User: How can a small helical protein grip a surface of strands and loops where a few hydrophobic side chains lie among many charged and polar ones? The target is an archaeal anthranilate synthase, and the binder has 69 residues.

Target: MSDTLLVDCYDSFTYNLYQQIGRLDREPKVVKNDEEIERILDMGFERIVFSPGPGKPEDSGVCRELVEETNKPILGVCLGHQVLVSQFKGKVVKGEPIHGKKDRIFHDNSSLFKDLPQGFQAGRYHSLIAQKIPSSFQKIAETRNKEIMAVRHRKKPLFGIQFHTESILTPLGDEIIKNFLQMEVV

Starting binder: MSFFEKMNRLVDEMEKYLNDDEIDELFDEQHQYFKENDGYGDDGDEDSQDKQIDVLYSLFQEAIAKKRR

In silico complex, binder last:
Amino acid sequence: MSDTLLVDCYDSFTYNLYQQIGRLDREPKVVKNDEEIERILDMGFERIVFSPGPGKPEDSGVCRELVEETNKPILGVCLGHQVLVSQFKGKVVKGEPIHGKKDRIFHDNSSLFKDLPQGFQAGRYHSLIAQKIPSSFQKIAETRNKEIMAVRHRKKPLFGIQFHTESILTPLGDEIIKNFLQMEVV
Amino acid sequence: MSFFEKMNRLVDEMEKYLNDDEIDELFDEQHQYFKENDGYGDDGDEDSQDKQIDVLYSLFQEAIAKKRR
Repeated sequence: MSDTLLVDCYDSFTYNLYQQIGRLDREPKVVKNDEEIERILDMGFERIVFSPGPGKPEDSGVCRELVEETNKPILGVCLGHQVLVSQFKGKVVKGEPIHGKKDRIFHDNSSLFKDLPQGFQAGRYHSLIAQKIPSSFQKIAETRNKEIMAVRHRKKPLFGIQFHTESILTPLGDEIIKNFLQMEVV
Repeated sequence: MSFFEKMNRLVDEMEKYLNDDEIDELFDEQHQYFKENDGYGDDGDEDSQDKQIDVLYSLFQEAIAKKRR
């Protein structure tokens, strides 16, 4: 039984993310983002992944409550990343819609990006992007055009990535997920 | 100057002389160097980040020297 809880934000990519986590560890426990917080907290888990999803970060259901109600590590993917930015008073704005674009990602080799090459390719599928991150977070990855692609909380084990680790356009996505799954909470 | 600023400035310079395939090759060479030489170091370590800039710069200089010949 996996120690990972995957919160499904009703996205078609969630199945691929589920399979990715299952290959690298064990099949995650899955809940929908409209599930009751108390039932989720009773399930037992050591880490959380928020899936991509449609809509705005404000419409992410239980994801916002989980950020408040637990100290477990959280990785937010696409919509899930935007939830973290928005909830801590960052700014998420509408950008040019992207429907599958490869971009080079430059990163600080910390956390999620331990031992990954600079300039790795990643797939992007989004219309919303972080314009300003909260002061409690730091940028840990960006594109050549300085678009924010990943963030981490300076003190809490909260991580967000704007791109899709589960996409075929992200060949090293497994390494990023593996880094999160193997992360020890300090 | 932050690591991101240093990297961005170096890549700006690389783009003046190298195409995307050549730049990808330099990043592959840089990665191979670190795989063979104790990895990238501790999480977020400034000395490791400075070494990344130095290695990439050296690879870049070698690449433009080869093109001039």

Reply: It has to cover the hydrophobic patches while giving nearby polar groups partners to replace water. Initially, binder Phe4, Met7, Val11 and Phe27 surround target Phe106, while acidic side chains pair with target Arg104 and Arg144. All structures and binding effects here are computed, so experiments might show something different.

User: What does D20E/H31N/K35I do?

Reply: This mutant ranks far lower than the start, which remains the running best. In helix 2, Asp20 had a salt bridge and backbone hydrogen bond to target Arg104, His31 lay against target Pro117, and Lys35 had no steady partner. The mutant cannot be placed reliably, and no single change can be blamed.

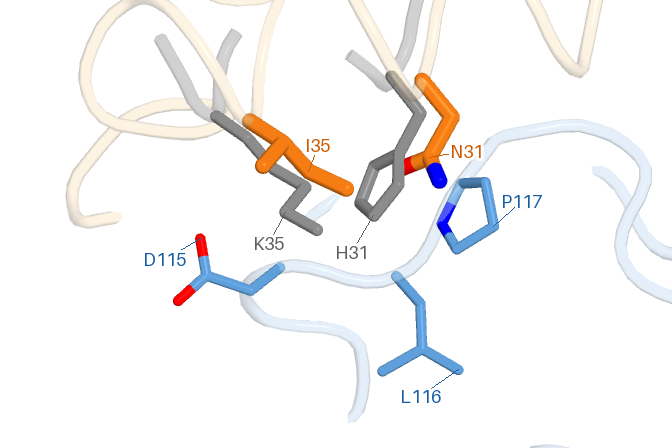
H31N and K35I near target Asp115, Leu116 and Pro117, with old side chains gray, new ones orange and target residues blue. The close-ups each come from a single predicted structure, whose polar contacts are dashed; the discussion ignores those that don't recur across predictions.

User: And N8H/D20E/D28Q?

Reply: It scores about level with the start, which stays. In helix 1, Asn8 hydrogen-bonded to the target's Arg144 backbone; histidine bonds to Glu142 and Arg144 and touches Lys146. Glu20 keeps the salt bridge but loses the backbone bond, possibly offsetting that gain. Position 28 makes no steady contact either way.

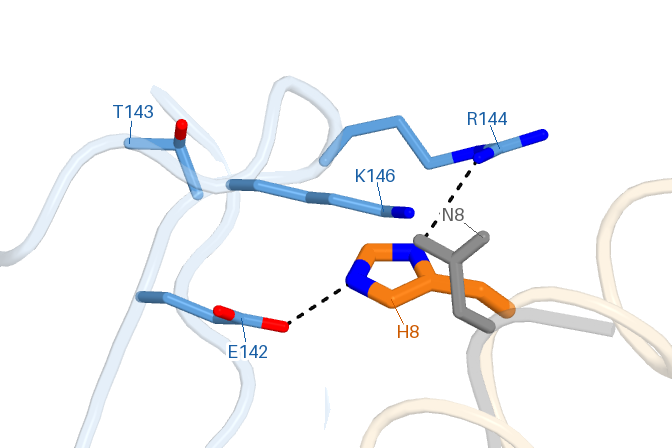
N8H beside target Glu142, Thr143, Arg144 and Lys146.

User: How about M7L/N8H/I23L?

Reply: It ranks higher and becomes the running best. Leu7 retains methionine's contacts with target Phe106 and Gln118, and His8 again bonds to Glu142 and Arg144. Leu23 only grazes target Arg104, where isoleucine rested, and Asp20 loses its salt bridge. Histidine's wider reach may help, but the three changes share the credit.

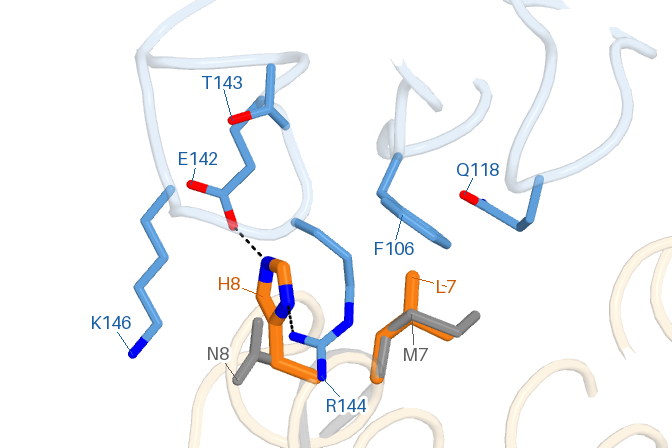
N8H and M7L with target Phe106, Gln118, Glu142, Arg144 and Lys146.

User: What about Q49L, in helix 3?

Reply: The ranking hardly moves, so the change is not kept. Glutamine brushed target Asp108, and leucine sits more fully against it. A hydrocarbon probably gains little beside a carboxylate.

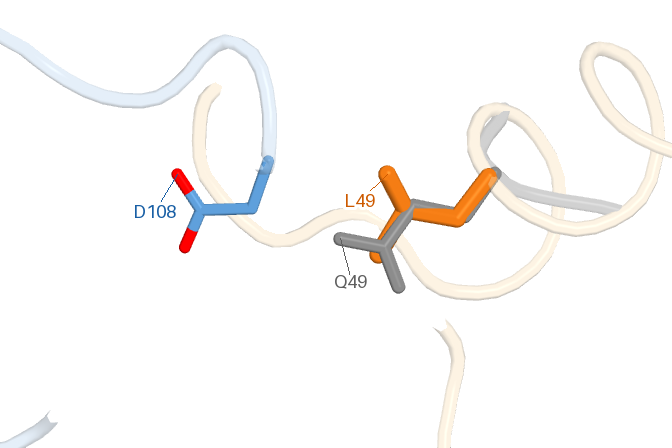
Q49L beside target Asp108.

User: And H8K?

Reply: It scores below the running best. Lysine keeps a hydrogen bond to the target's Arg144 backbone and contact with Lys146, but loses histidine's bond to Glu142. A flexible positive side chain may be a poor fit between two basic target residues.

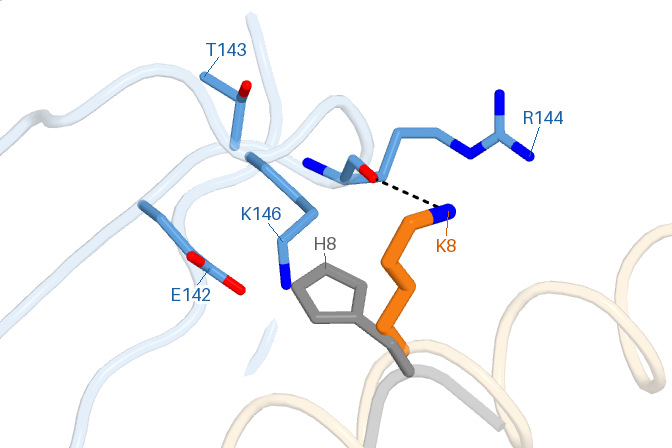
H8K among target Glu142, Thr143, Arg144 and Lys146.

User: What happens with D24Q/D43T/Q49M?

Reply: This mutant ranks lower. Asp24's salt bridge to target Arg104 becomes a neutral hydrogen bond. In the binder's loop, Thr43 touches target Asn109 and Ser110 but gives up aspartate's bonds to the Ser111 backbone and Arg152. Met49, like glutamine, only skims Asp108. The lost charge pairs are a plausible cause.

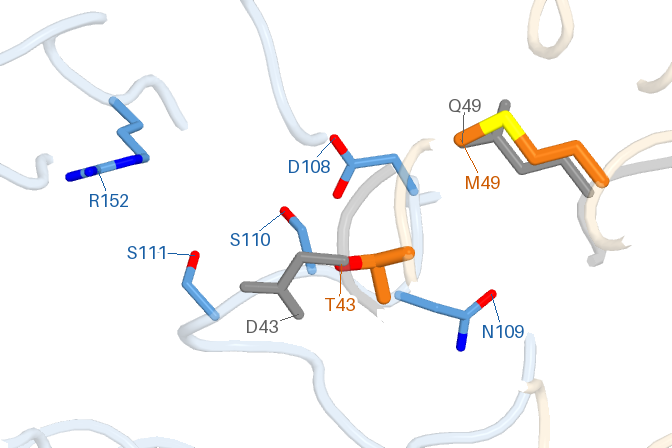
D43T and Q49M near target Asp108, Asn109, Ser110, Ser111 and Arg152.

User: And F27M?

Reply: It scores below the running best. From helix 2, Phe27 spanned target Arg104, Phe106, Gln118 and Gly119; methionine reaches only Phe106 and Gln118. The broad, rigid ring seems to cover this patch better.

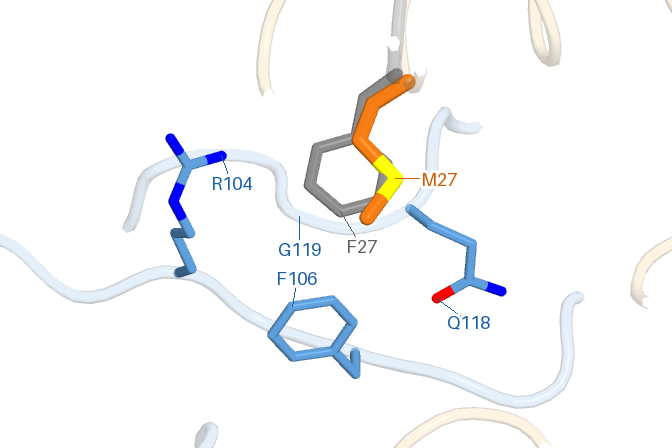
F27M against target Arg104, Phe106, Gln118 and Gly119.

User: What does F3A do?

Reply: Alanine ranks far lower. Phe3, early in helix 1, rested against target Asp108, and without the ring the binding geometry is uncertain. That modest contact hardly explains so large a drop; the ring may also support the binder's fold.

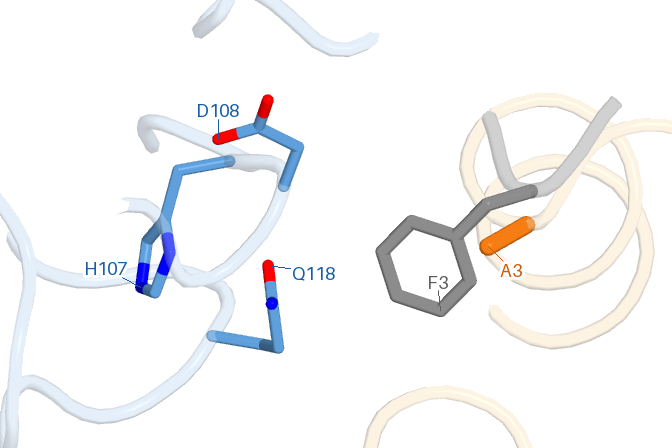
F3A near target His107, Asp108 and Gln118.

User: How does H31N/K35I/Q52L fare?

Reply: It scores above the running best and replaces it. Asn31 keeps histidine's contact with target Pro117, drops Leu116 and adds a hydrogen bond to the Asp115 backbone. Ile35 now touches Asp115. In helix 3, Leu52 trades glutamine's bonds to target Asn109 and Gln118 for packing against Gln118. H31N/K35I also appeared in the much lower-ranked first mutant, so their effect apparently depends on the surrounding sequence.

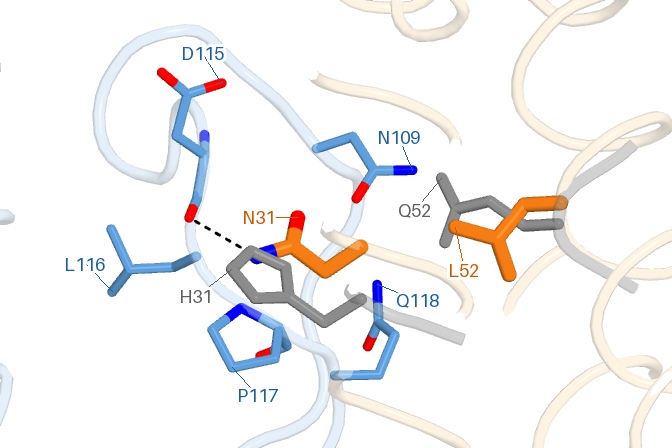
H31N and Q52L with target Asn109, Asp115, Leu116, Pro117 and Gln118.

User: And F3Q/D12P/D43G?

Reply: It ranks far lower, with no dependable placement. The changes remove the ring beside target Asp108, Asp12's salt bridge to target Arg144, and the side chain that bonded to target Ser111. Proline may also disrupt helix 1. These effects cannot be separated.

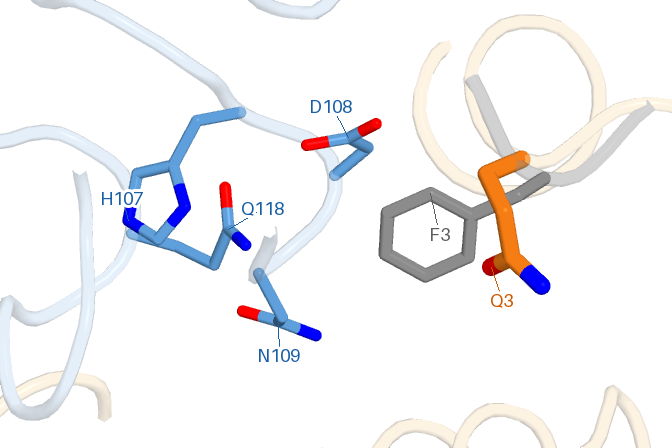
F3Q near target His107, Asp108, Asn109 and Gln118, with the mutant overlaid on the earlier design's pose.

User: What about F3W?

Reply: Tryptophan scores far below the running best. Phenylalanine's contact with target Asp108 gives way to an unresolved binding arrangement. Since both alanine and a larger aromatic fare badly, the position probably needs phenylalanine's particular size and shape.

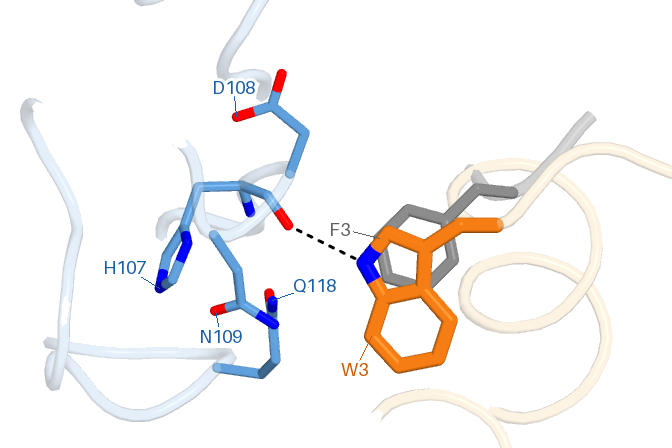
F3W near target His107, Asp108, Asn109 and Gln118.

User: And G39A, in the binder's loop?

Reply: This mutant ranks higher and is carried forward. Neither residue steadily touches the target, so contacts do not explain the gain. Alanine allows fewer backbone conformations and might steady the loop carrying Tyr40 and Asp43.

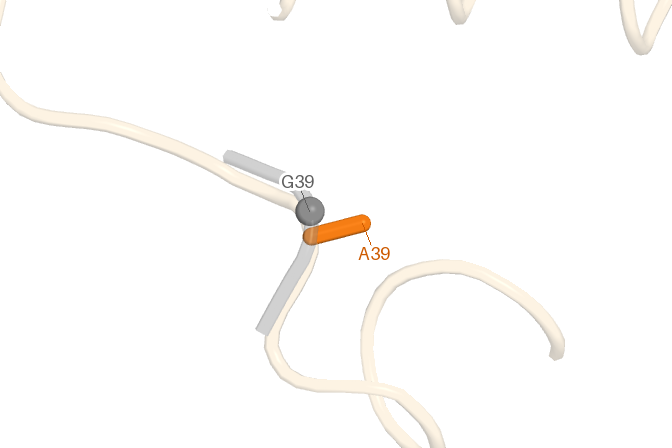
G39A, with no target residue close enough to draw.

User: What does N31S do?

Reply: Serine ranks far lower. It still touches target Pro117 but loses asparagine's hydrogen bond to the Asp115 backbone, and binder Ile35 loses Asp115 too. Serine is probably too short to make that bond.

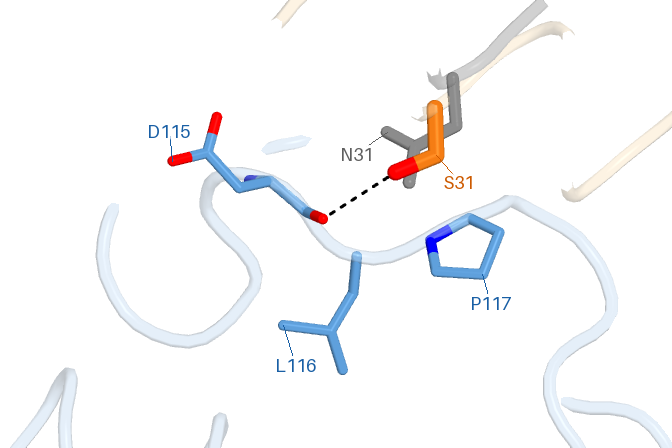
N31S beside target Asp115, Leu116 and Pro117.

User: And D24L/N31F/L52K?

Reply: It scores far below the running best, and its position on the target is uncertain. Leu24 cannot form the salt bridge to target Arg104, Phe31's ring cannot replace the hydrogen bond to Asp115, and Lys52 brings charge where leucine met Gln118. Any of these could contribute.

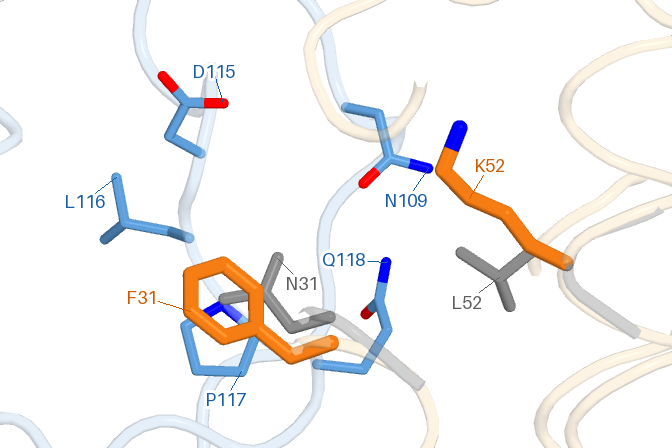
N31F and L52K near target Asn109, Asp115, Leu116, Pro117 and Gln118.

User: How about D12Q/E15Q/Q49T?

Reply: The mutant ranks far lower, without a trustworthy docked structure. Both helix 1 acids that paired with target Arg144 become neutral, and Gln49, which by now bonds to the target's Asp108 backbone, is shortened. The lost charge is a likely cause, though it is not isolated.

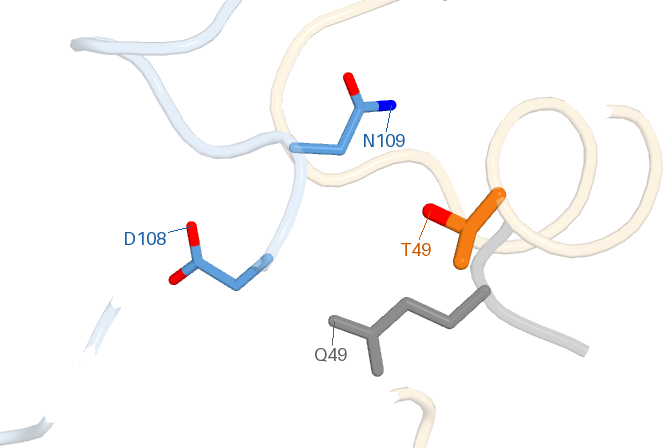
Q49T near target Asp108 and Asn109.

User: And L7R?

Reply: Arginine scores far below leucine. It retains target Phe106 but loses Gln118, and the binder shifts: Val11 leaves Phe106, and His8 leaves target Arg144. A long, charged side chain appears ill-suited to this hydrophobic cluster.

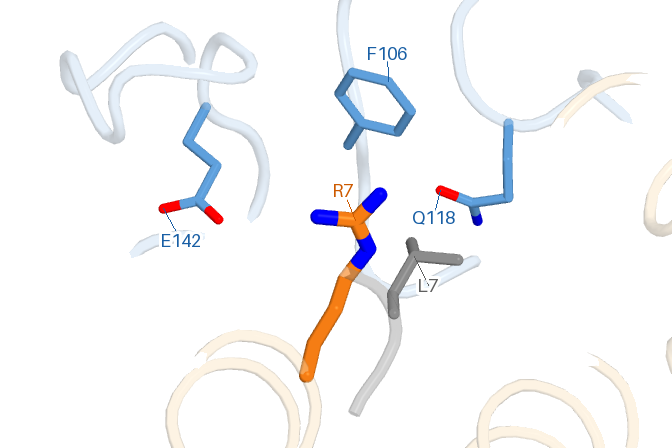
L7R with target Phe106, Gln118 and Glu142.

User: Which design comes out best?

Reply: The one carrying M7L/N8H/I23L/H31N/K35I/G39A/Q52L. It ranks far higher than the start, and its interface is predicted with confidence.

Sequence: MSFFEKLHRLVDEMEKYLNDDELDELFDEQNQYFIENDAYGDDGDEDSQDKLIDVLYSLFQEAIAKKRR

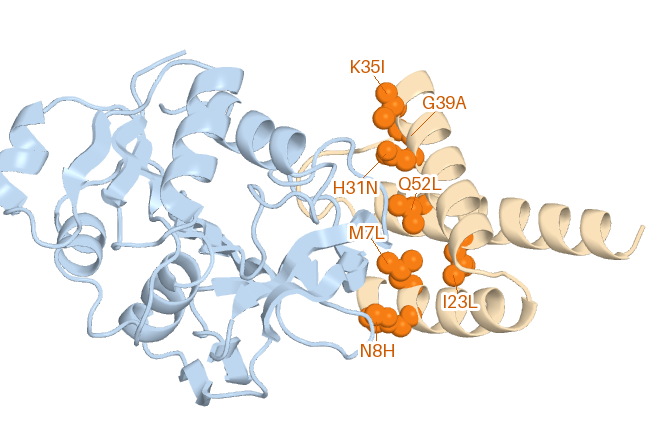
The final complex, with the target pale blue, the binder pale orange and changed side chains as orange spheres.

User: What does this target want from a binder?

Reply: The predictions favor hydrophobic cover over target Phe106 and Gln118, supplied by binder Leu7, Val11, Phe27 and Leu52, with Phe3 and Phe4 beside target Asp108. Around that center, they favor polar groups with the right reach: His8 for target Glu142 and Arg144, and Asn31 for the Asp115 backbone. Alanine is preferred over glycine at loop position 39.

They also favor keeping binder acids opposite target arginines: Asp12 and Glu15 at Arg144, Asp20 and Asp24 at Arg104, and Asp43 at Arg152, although those were only changed in combinations. They argue against removing these charges, resizing Phe3, replacing Phe27's ring with methionine, shortening Asn31, or putting long, positive side chains at positions 7 and 8.